The target is a bacterial YdhG-like domain-containing protein.

Target sequence: MSTASPTIDEYLAKLPDASRMALRELLETIRATVPGMEERASRGVPFFRYRNRRVVGFGATARHLSFYIMEGEVLRTHAAELHGLDVSSTVIRFSSAKPLSRRLIRTLVLARIAEIDRALERSTSRSMSEKR

Starting nanobody binder, numbered sequentially: QVQLVESGGGLVQPGGSLRLSCAASGFTSSFVPMGWYRQAPGKQRELVARFYSDVYTVYADSVKGRFTISGDNAKNTVYLQMNSLKPEDTAVYYCNALYLSERRPGVESEYWGQGTQVTVSS

Backbone model:
Amino acid sequence: MSTASPTIDEYLAKLPDASRMALRELLETIRATVPGMEERASRGVPFFRYRNRRVVGFGATARHLSFYIMEGEVLRTHAAELHGLDVSSTVIRFSSAKPLSRRLIRTLVLARIAEIDRALERSTSRSMSEKR
Amino acid sequence: QVQLVESGGGLVQPGGSLRLSCAASGFTSSFVPMGWYRQAPGKQRELVARFYSDVYTVYADSVKGRFTISGDNAKNTVYLQMNSLKPEDTAVYYCNALYLSERRPGVESEYWGQGTQVTVSS
């Protein structure tokens, strides 16, 4: 039995107005940066996939909005660009009053895309070496 | 039909410069990351540079500061300016494009050019 997965638009529709508007702007920036990524909202967490890997995600909690990069090293390797932001190992926390800049979002999304590309290339090269 | 056509290779002396071009045709997407790989005899193909946008590019450590990748999205063309060339830059240089389908999210294809020879030698 197959059921439709929840959509990111359905997730947003349930949010308070300020959070919904802020996360819709984030969503639109992500879509414009890399058109054609797969969109998921599994387990109530909106996220994007590229080449079968997670790219970024986002959501709202009672206390803040979140921009997630759950896999990889982008938040660490781009720490200089994150100065002054509320960051942990996998999340940037923000608010509708202080949205993340479009330029920062584009940079982080593309950094994660490039990280995925490099990881897939290293995996292919290592496999070929092992066969020889 | 998607095609990638490289140009600009040739023979040059150490310290010289070359500019490679790669023109893509047959793409309808507004986002097609393009880049250059190279393969020297007896070595594995390696990434030289990739252009994601005018604000995000990637370089191999061995070419940083000497090579510059740039793109013209209106023409689906990527350029590699190679300065301060060294004999170890001698290789076949391949254009690469990664196409992400906007109509079928999650579907992607990879395309390669035929390659252009760059030879750096006295």
């Amino acid at each position: 039995m197959s059921t439709a997965s929840p959509t990111i638009d359905e997730y947003l529709a349930k949010l308070p107005d300020a959070s919904r508007m802020a996360l819709r702007e984030l969503l639109e920036t992500i879509r414009a940066t890399v058109p054609g990524m797969e969109e998921r909202a599994s387990r109530g967490v909106p996220f994007f996939r590229y080449r079968n890997r997670r790219v970024v995600g986002f959501g709202a909690t009672a206390r803040h909005l979140s921009f997630y990069i759950m896999e990889g090293e982008v938040l660490r390797t781009h720490a200089a660009e994150l100065h002054g932001l509320d960051v942990s190992s996998t999340v940037i926390r923000f608010s509708s009053a202080k949205p993340l800049s479009r330029r920062l979002i584009r940079t982080l999304v593309l950094a994660r895309i490039a990280e995925i590309d490099r990881a897939l290339e290293r995996s292919t090269s290592r496999s070929m070496s092992e066969k020889r | 039909q998607v095609q990638l056509v490289e140009s600009g290779g040739g023979l040059v002396q150490p310290g010289g410069s070359l500019r490679l071009s790669c023109a893509a045709s047959g793409f309808t997407s507004s986002f097609v990351p393009m880049g250059w790989y190279r393969q020297a005899p007896g070595k594995q193909r390696e990434l030289v540079a990739r252009f994601y946008s005018d604000v995000y590019t990637v370089y191999a450590d061995s070419v940083k500061g000497r090579f510059t990748i740039s793109g013209d999205n209106a023409k689906n063309t990527v350029y590699l300016q190679m300065n301060s060339l060294k004999p170890e830059d001698t290789a076949v240089y391949y254009c690469n494009a990664l196409y992400l389908s906007e109509r079928r999210p999650g579907v992607e294809s990879e395309y390669w050019g035929q390659g252009t020879q760059v030879t750096v030698s006295s």

All structures and binding effects described here are computed predictions, not laboratory measurements.

If the binder undergoes p.Tyr52Asn/p.Ser53Ile, its complex with the target is predicted to form far less readily. In CDR2, Tyr52 lies against the target's helical Leu110, Ile113 and Ala114 and hydrogen-bonds to Asp117, while Ser53 only grazes Leu110. The mutant has no reliable pose. Losing the aromatic ring is a plausible cause, but the two replacements cannot be separated.

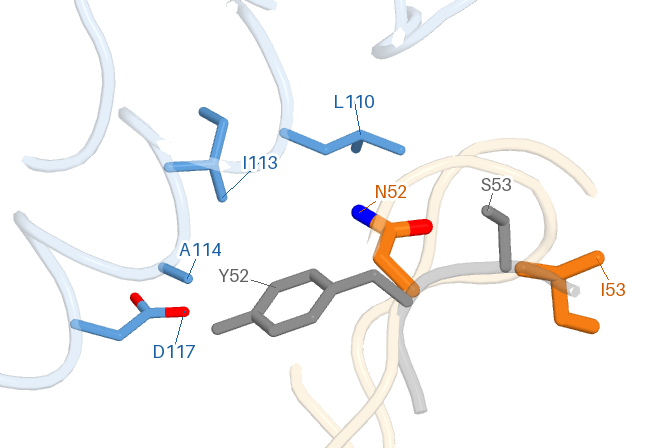
p.Tyr52Asn/p.Ser53Ile overlaid on the parent pose near target Leu110, Ile113, Ala114 and Asp117, with old side chains gray, new ones orange and target residues blue. Each close-up shows one of several predicted models, with close polar atoms joined by dashes; the text goes by what most predictions agree on, which may be fewer bonds.

The p.Ser29Phe mutant is expected to bind much more weakly than the parent sequence. Ser29 in CDR1 makes no lasting target contact, yet phenylalanine leaves the complex without a dependable pose. The contacts do not explain this.

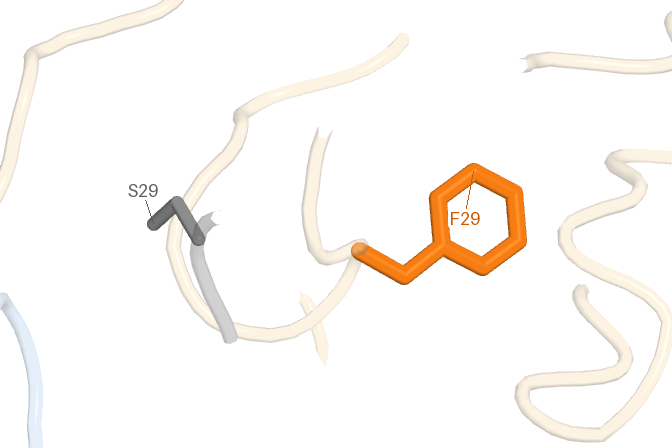
p.Ser29Phe overlaid on the parent pose, with no target residue close enough to draw.

Introducing p.Arg50Pro may, by prediction, render the binder far less potent at binding. Arg50 in CDR2 forms salt bridges with the target's Asp117 and Glu121, and the mutant cannot be placed with confidence. Proline removes the charge that suits this acidic patch and could also distort the backbone.

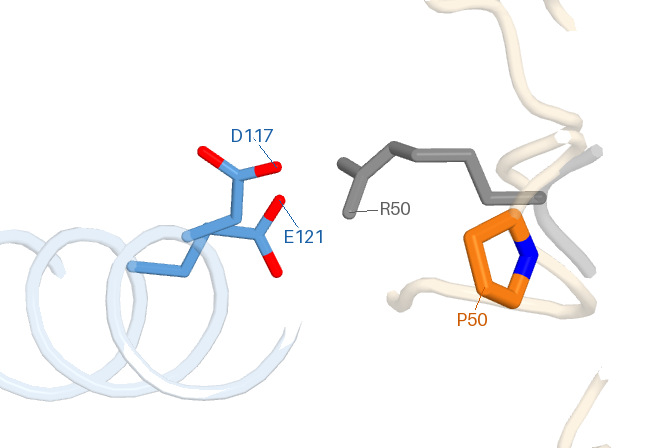
p.Arg50Pro overlaid on the parent pose near target Asp117 and Glu121.

With p.Ser30Asn, the complex is expected to form less readily. Ser30 in CDR1 brushes the target's Pro35, whereas asparagine makes no stable contact, and the framework's Gln44 loses its hydrogen bond to target Ser129. The larger side chain may fit this loop position poorly.

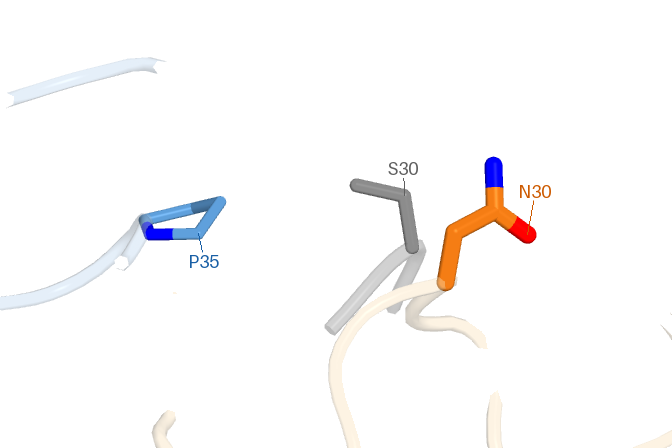
p.Ser30Asn near target Pro35.

The p.Arg50Tyr mutant is predicted to bind much more weakly than the parent sequence, and no trustworthy pose emerges. Tyrosine is easier on the backbone than proline but likewise cannot form salt bridges with the target's Asp117 and Glu121, which points to lost charge as the shared problem.

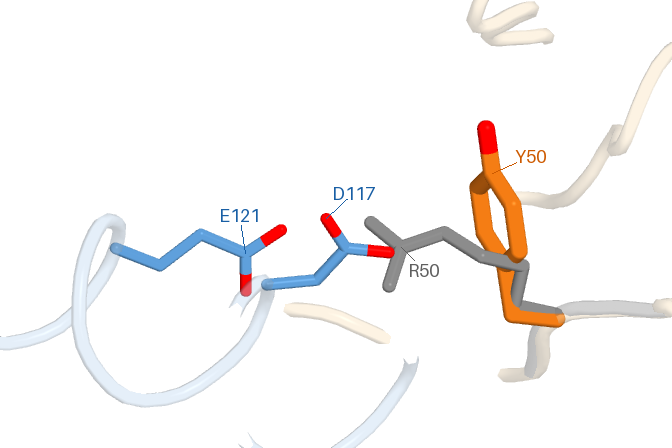
p.Arg50Tyr overlaid on the parent pose near target Asp117 and Glu121.

Together, p.Ser53Phe/p.Leu100Ser may leave the binder far less potent in modelled binding. Leu100 in CDR3 rests on the target's Gly36, Met37 and Tyr50; serine offers much less nonpolar surface there. Phenylalanine meanwhile adds bulk beside target Leu110. The pose becomes uncertain, and either replacement could be responsible.

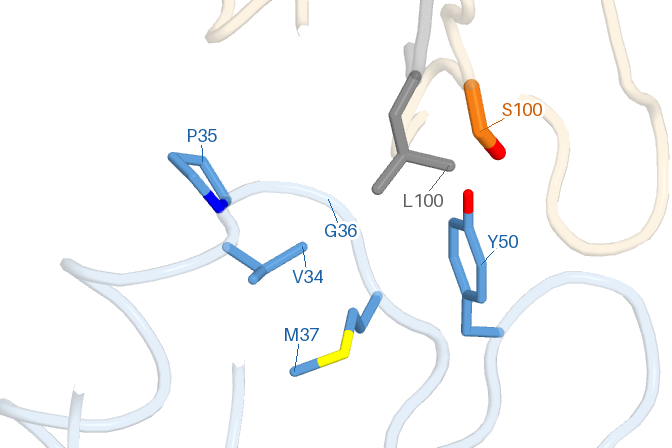
p.Leu100Ser overlaid on the parent pose near target Val34, Pro35, Gly36, Met37 and Tyr50.

If the binder undergoes p.Tyr99Phe, the complex is predicted to form more readily. Neither ring at this CDR3 position touches the target consistently, so contacts do not account for the gain. Removing the hydroxyl might help the loop settle. This mutant becomes the parent sequence.

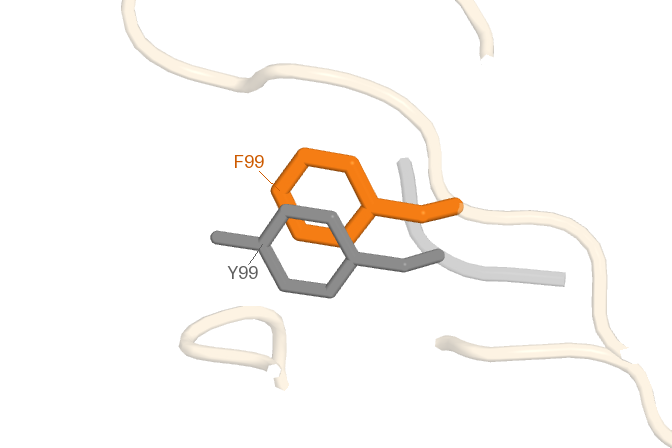
p.Tyr99Phe, with no target residue close enough to draw.

The p.Ser30Gly/p.Phe31Trp mutant is predicted to bind more strongly than the parent sequence. In CDR1, Trp31 keeps phenylalanine's contacts with the target's Val34, Pro35 and Leu110 and also reaches Ile113, while Gly30 gives up serine's faint touch on Pro35. The larger ring may fill this hydrophobic patch better and glycine may ease the loop, though neither is tested alone. Both are carried forward.

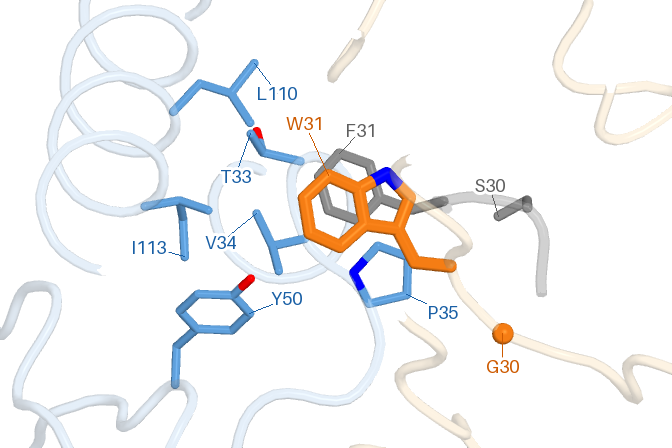
p.Ser30Gly/p.Phe31Trp near target Thr33, Val34, Pro35, Tyr50, Leu110 and Ile113.

Combining p.Arg50Ser/p.Leu100Asn is expected to render the binder far less potent at binding. In the parent sequence, Arg50 pairs with the target's Asp117, and Leu100 sits against its Gly36 and Tyr50. The mutant lacks both the charge and the nonpolar side chain and has no convincing pose; the share of each loss is unknown.

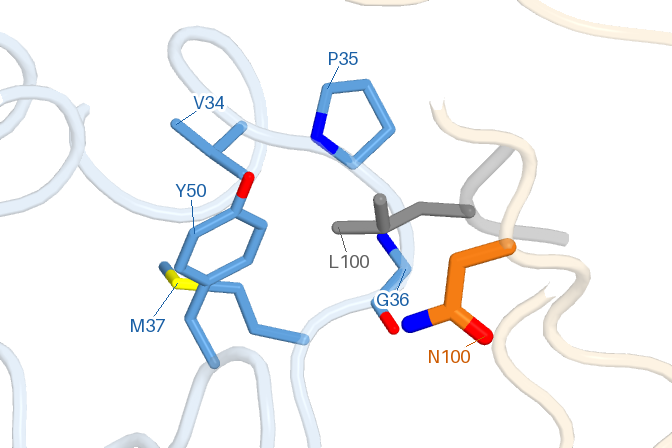
p.Leu100Asn overlaid on the parent pose near target Val34, Pro35, Gly36, Met37 and Tyr50.

With p.Glu110Lys, the complex is predicted to form about as readily as before. The binder's Glu110 in CDR3 scarcely meets the target's Arg51, and lysine puts a like charge beside it. Binder Leu98 and Glu108 lose a contact and a hydrogen bond, respectively, with Arg51, and Gln44 leaves target Ser129. These interactions appear to matter little. The parent sequence stays.

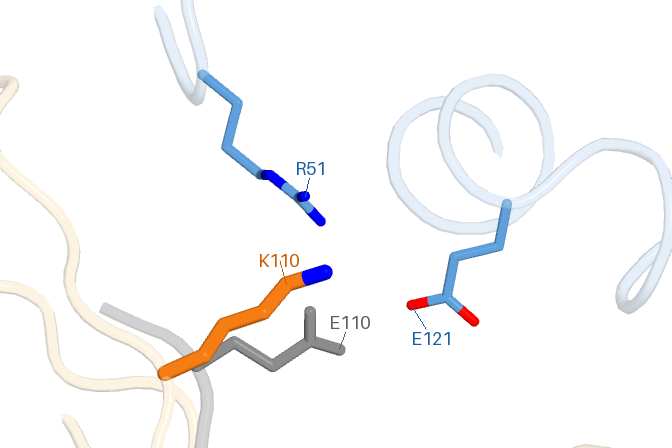
p.Glu110Lys near target Arg51 and Glu121.

The p.Ser53Arg/p.Pro105Ser mutant is expected to show much weaker binding than the parent sequence. Arg53 finds no steady partner. In CDR3, Pro105 skims the target's Gly36, Met37 and Glu38, whereas Ser105 makes a backbone hydrogen bond with Gly36. However, binder Glu102 leaves target Pro35, and Leu98 and Glu108 lose their contact and hydrogen bond with Arg51, suggesting that the loop shifts.

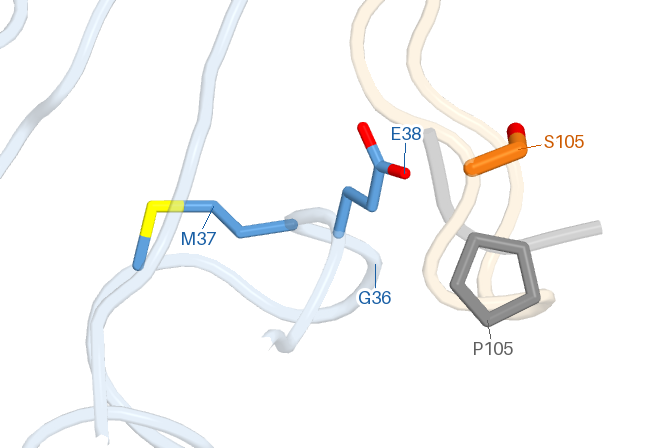
p.Pro105Ser near target Gly36, Met37 and Glu38.

Alone, p.Ser53Arg may render the binder less potent in predicted binding. Arginine lies against the target's Pro35 and Leu110, making more contact than serine, but a charged group probably suits this nonpolar surface poorly. The penalty is smaller than in the double mutant, implying that losing the rigid Pro105 adds its own cost there.

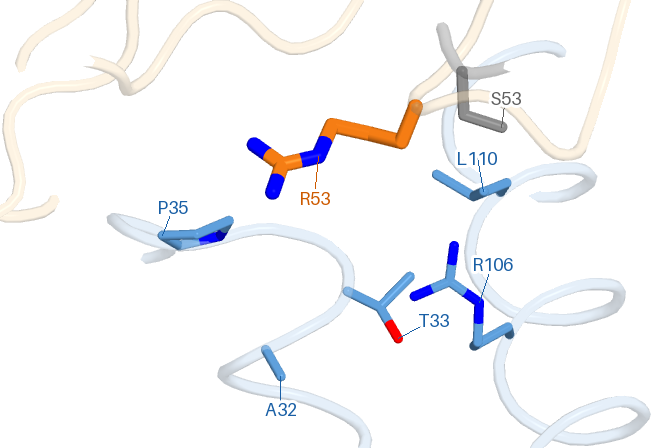
p.Ser53Arg near target Ala32, Thr33, Pro35, Arg106 and Leu110.

If the binder undergoes p.Tyr52Pro/p.Gly106Arg, the complex is expected to form far less readily, with no well-defined pose. Proline cannot reproduce Tyr52's packing on the target's Ile113, Ala114 and Asp117 or its hydrogen bond to Asp117. In CDR3, Gly106 bonds backbone to backbone with target Gly36, a close approach that arginine could obstruct. Either replacement might suffice.

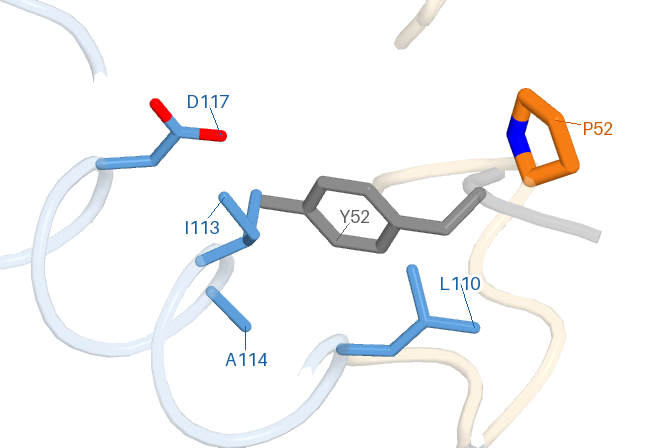
p.Tyr52Pro overlaid on the parent pose near target Leu110, Ile113, Ala114 and Asp117.

The p.Glu108Val mutant is predicted to bind more strongly than the parent sequence. Glu108 in CDR3 touches the target's Arg51 and hydrogen-bonds to its backbone; valine instead nestles against both Tyr50 and Arg51. Binder Gly106 gains a backbone hydrogen bond with Arg51, and Pro105 settles on target Glu38, while Gln44, Leu98 and Glu102 lose contacts. A compact nonpolar side chain seems to seat the loop better. Val108 joins the parent sequence.

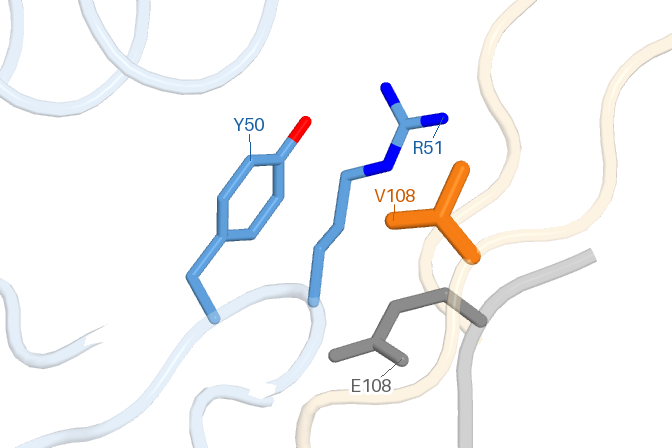
p.Glu108Val near target Tyr50 and Arg51.

Introducing p.Tyr56Trp may, by prediction, render the binder far less potent at binding. In CDR2, tryptophan keeps tyrosine's contacts with the target's Leu110 and Ala111 and adds Thr107. Binder Glu102 regains target Pro35, but the Pro105 contact with Glu38 and the Gly106 bond with Arg51 disappear. The bigger ring may tilt the binder at CDR3's expense, and Tyr56 is retained.

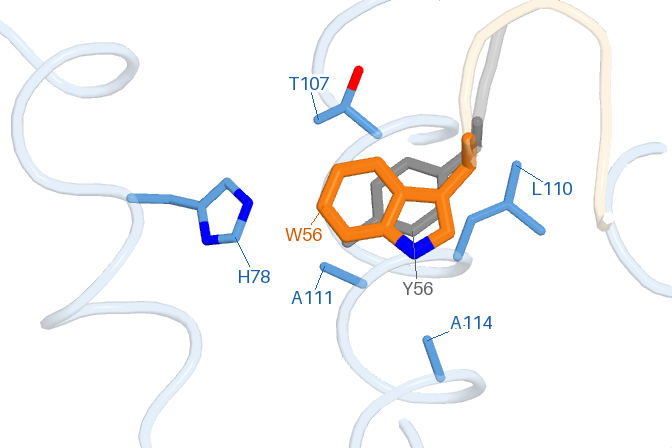
p.Tyr56Trp near target His78, Thr107, Leu110, Ala111 and Ala114.

The best design carries p.Ser30Gly/p.Phe31Trp/p.Tyr99Phe/p.Glu108Val, with a confidently modelled interface and much stronger predicted binding than the starting nanobody.

Final sequence: QVQLVESGGGLVQPGGSLRLSCAASGFTSGWVPMGWYRQAPGKQRELVARFYSDVYTVYADSVKGRFTISGDNAKNTVYLQMNSLKPEDTAVYYCNALFLSERRPGVVSEYWGQGTQVTVSS

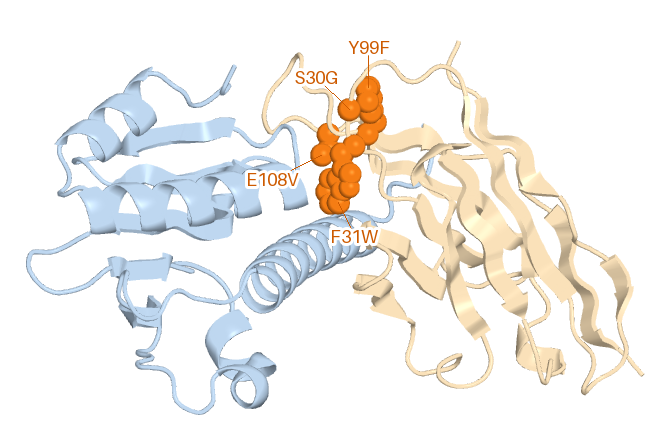
The whole final complex, with the target pale blue, the binder pale orange and side chains that differ from the start as orange spheres.

Against this target, the predictions favor aromatic cover for the nonpolar surface: binder Trp31, introduced with Gly30, on the target's Val34, Pro35, Leu110 and Ile113; Tyr52 on Ile113 and Ala114, with a hydrogen bond to Asp117; and Tyr56 on Leu110 and Ala111. In CDR3, they favor Phe99, nonpolar Leu100 and Val108 against target Tyr50, Pro105 on Glu38, and Gly106 with its backbone bonded to Gly36 and Arg51. The evidence for binder positions 52, 100, 105 and 106 comes from double mutants.

The predictions also favor keeping the binder's Arg50, which pairs with the target's acidic helix in earlier poses. That pairing is not among the final contacts, but every mutant lacking the arginine fares much worse. They disfavor enlarging binder positions 29, 30 and 53 or putting tryptophan at 56, even where the larger side chain touches more of the target.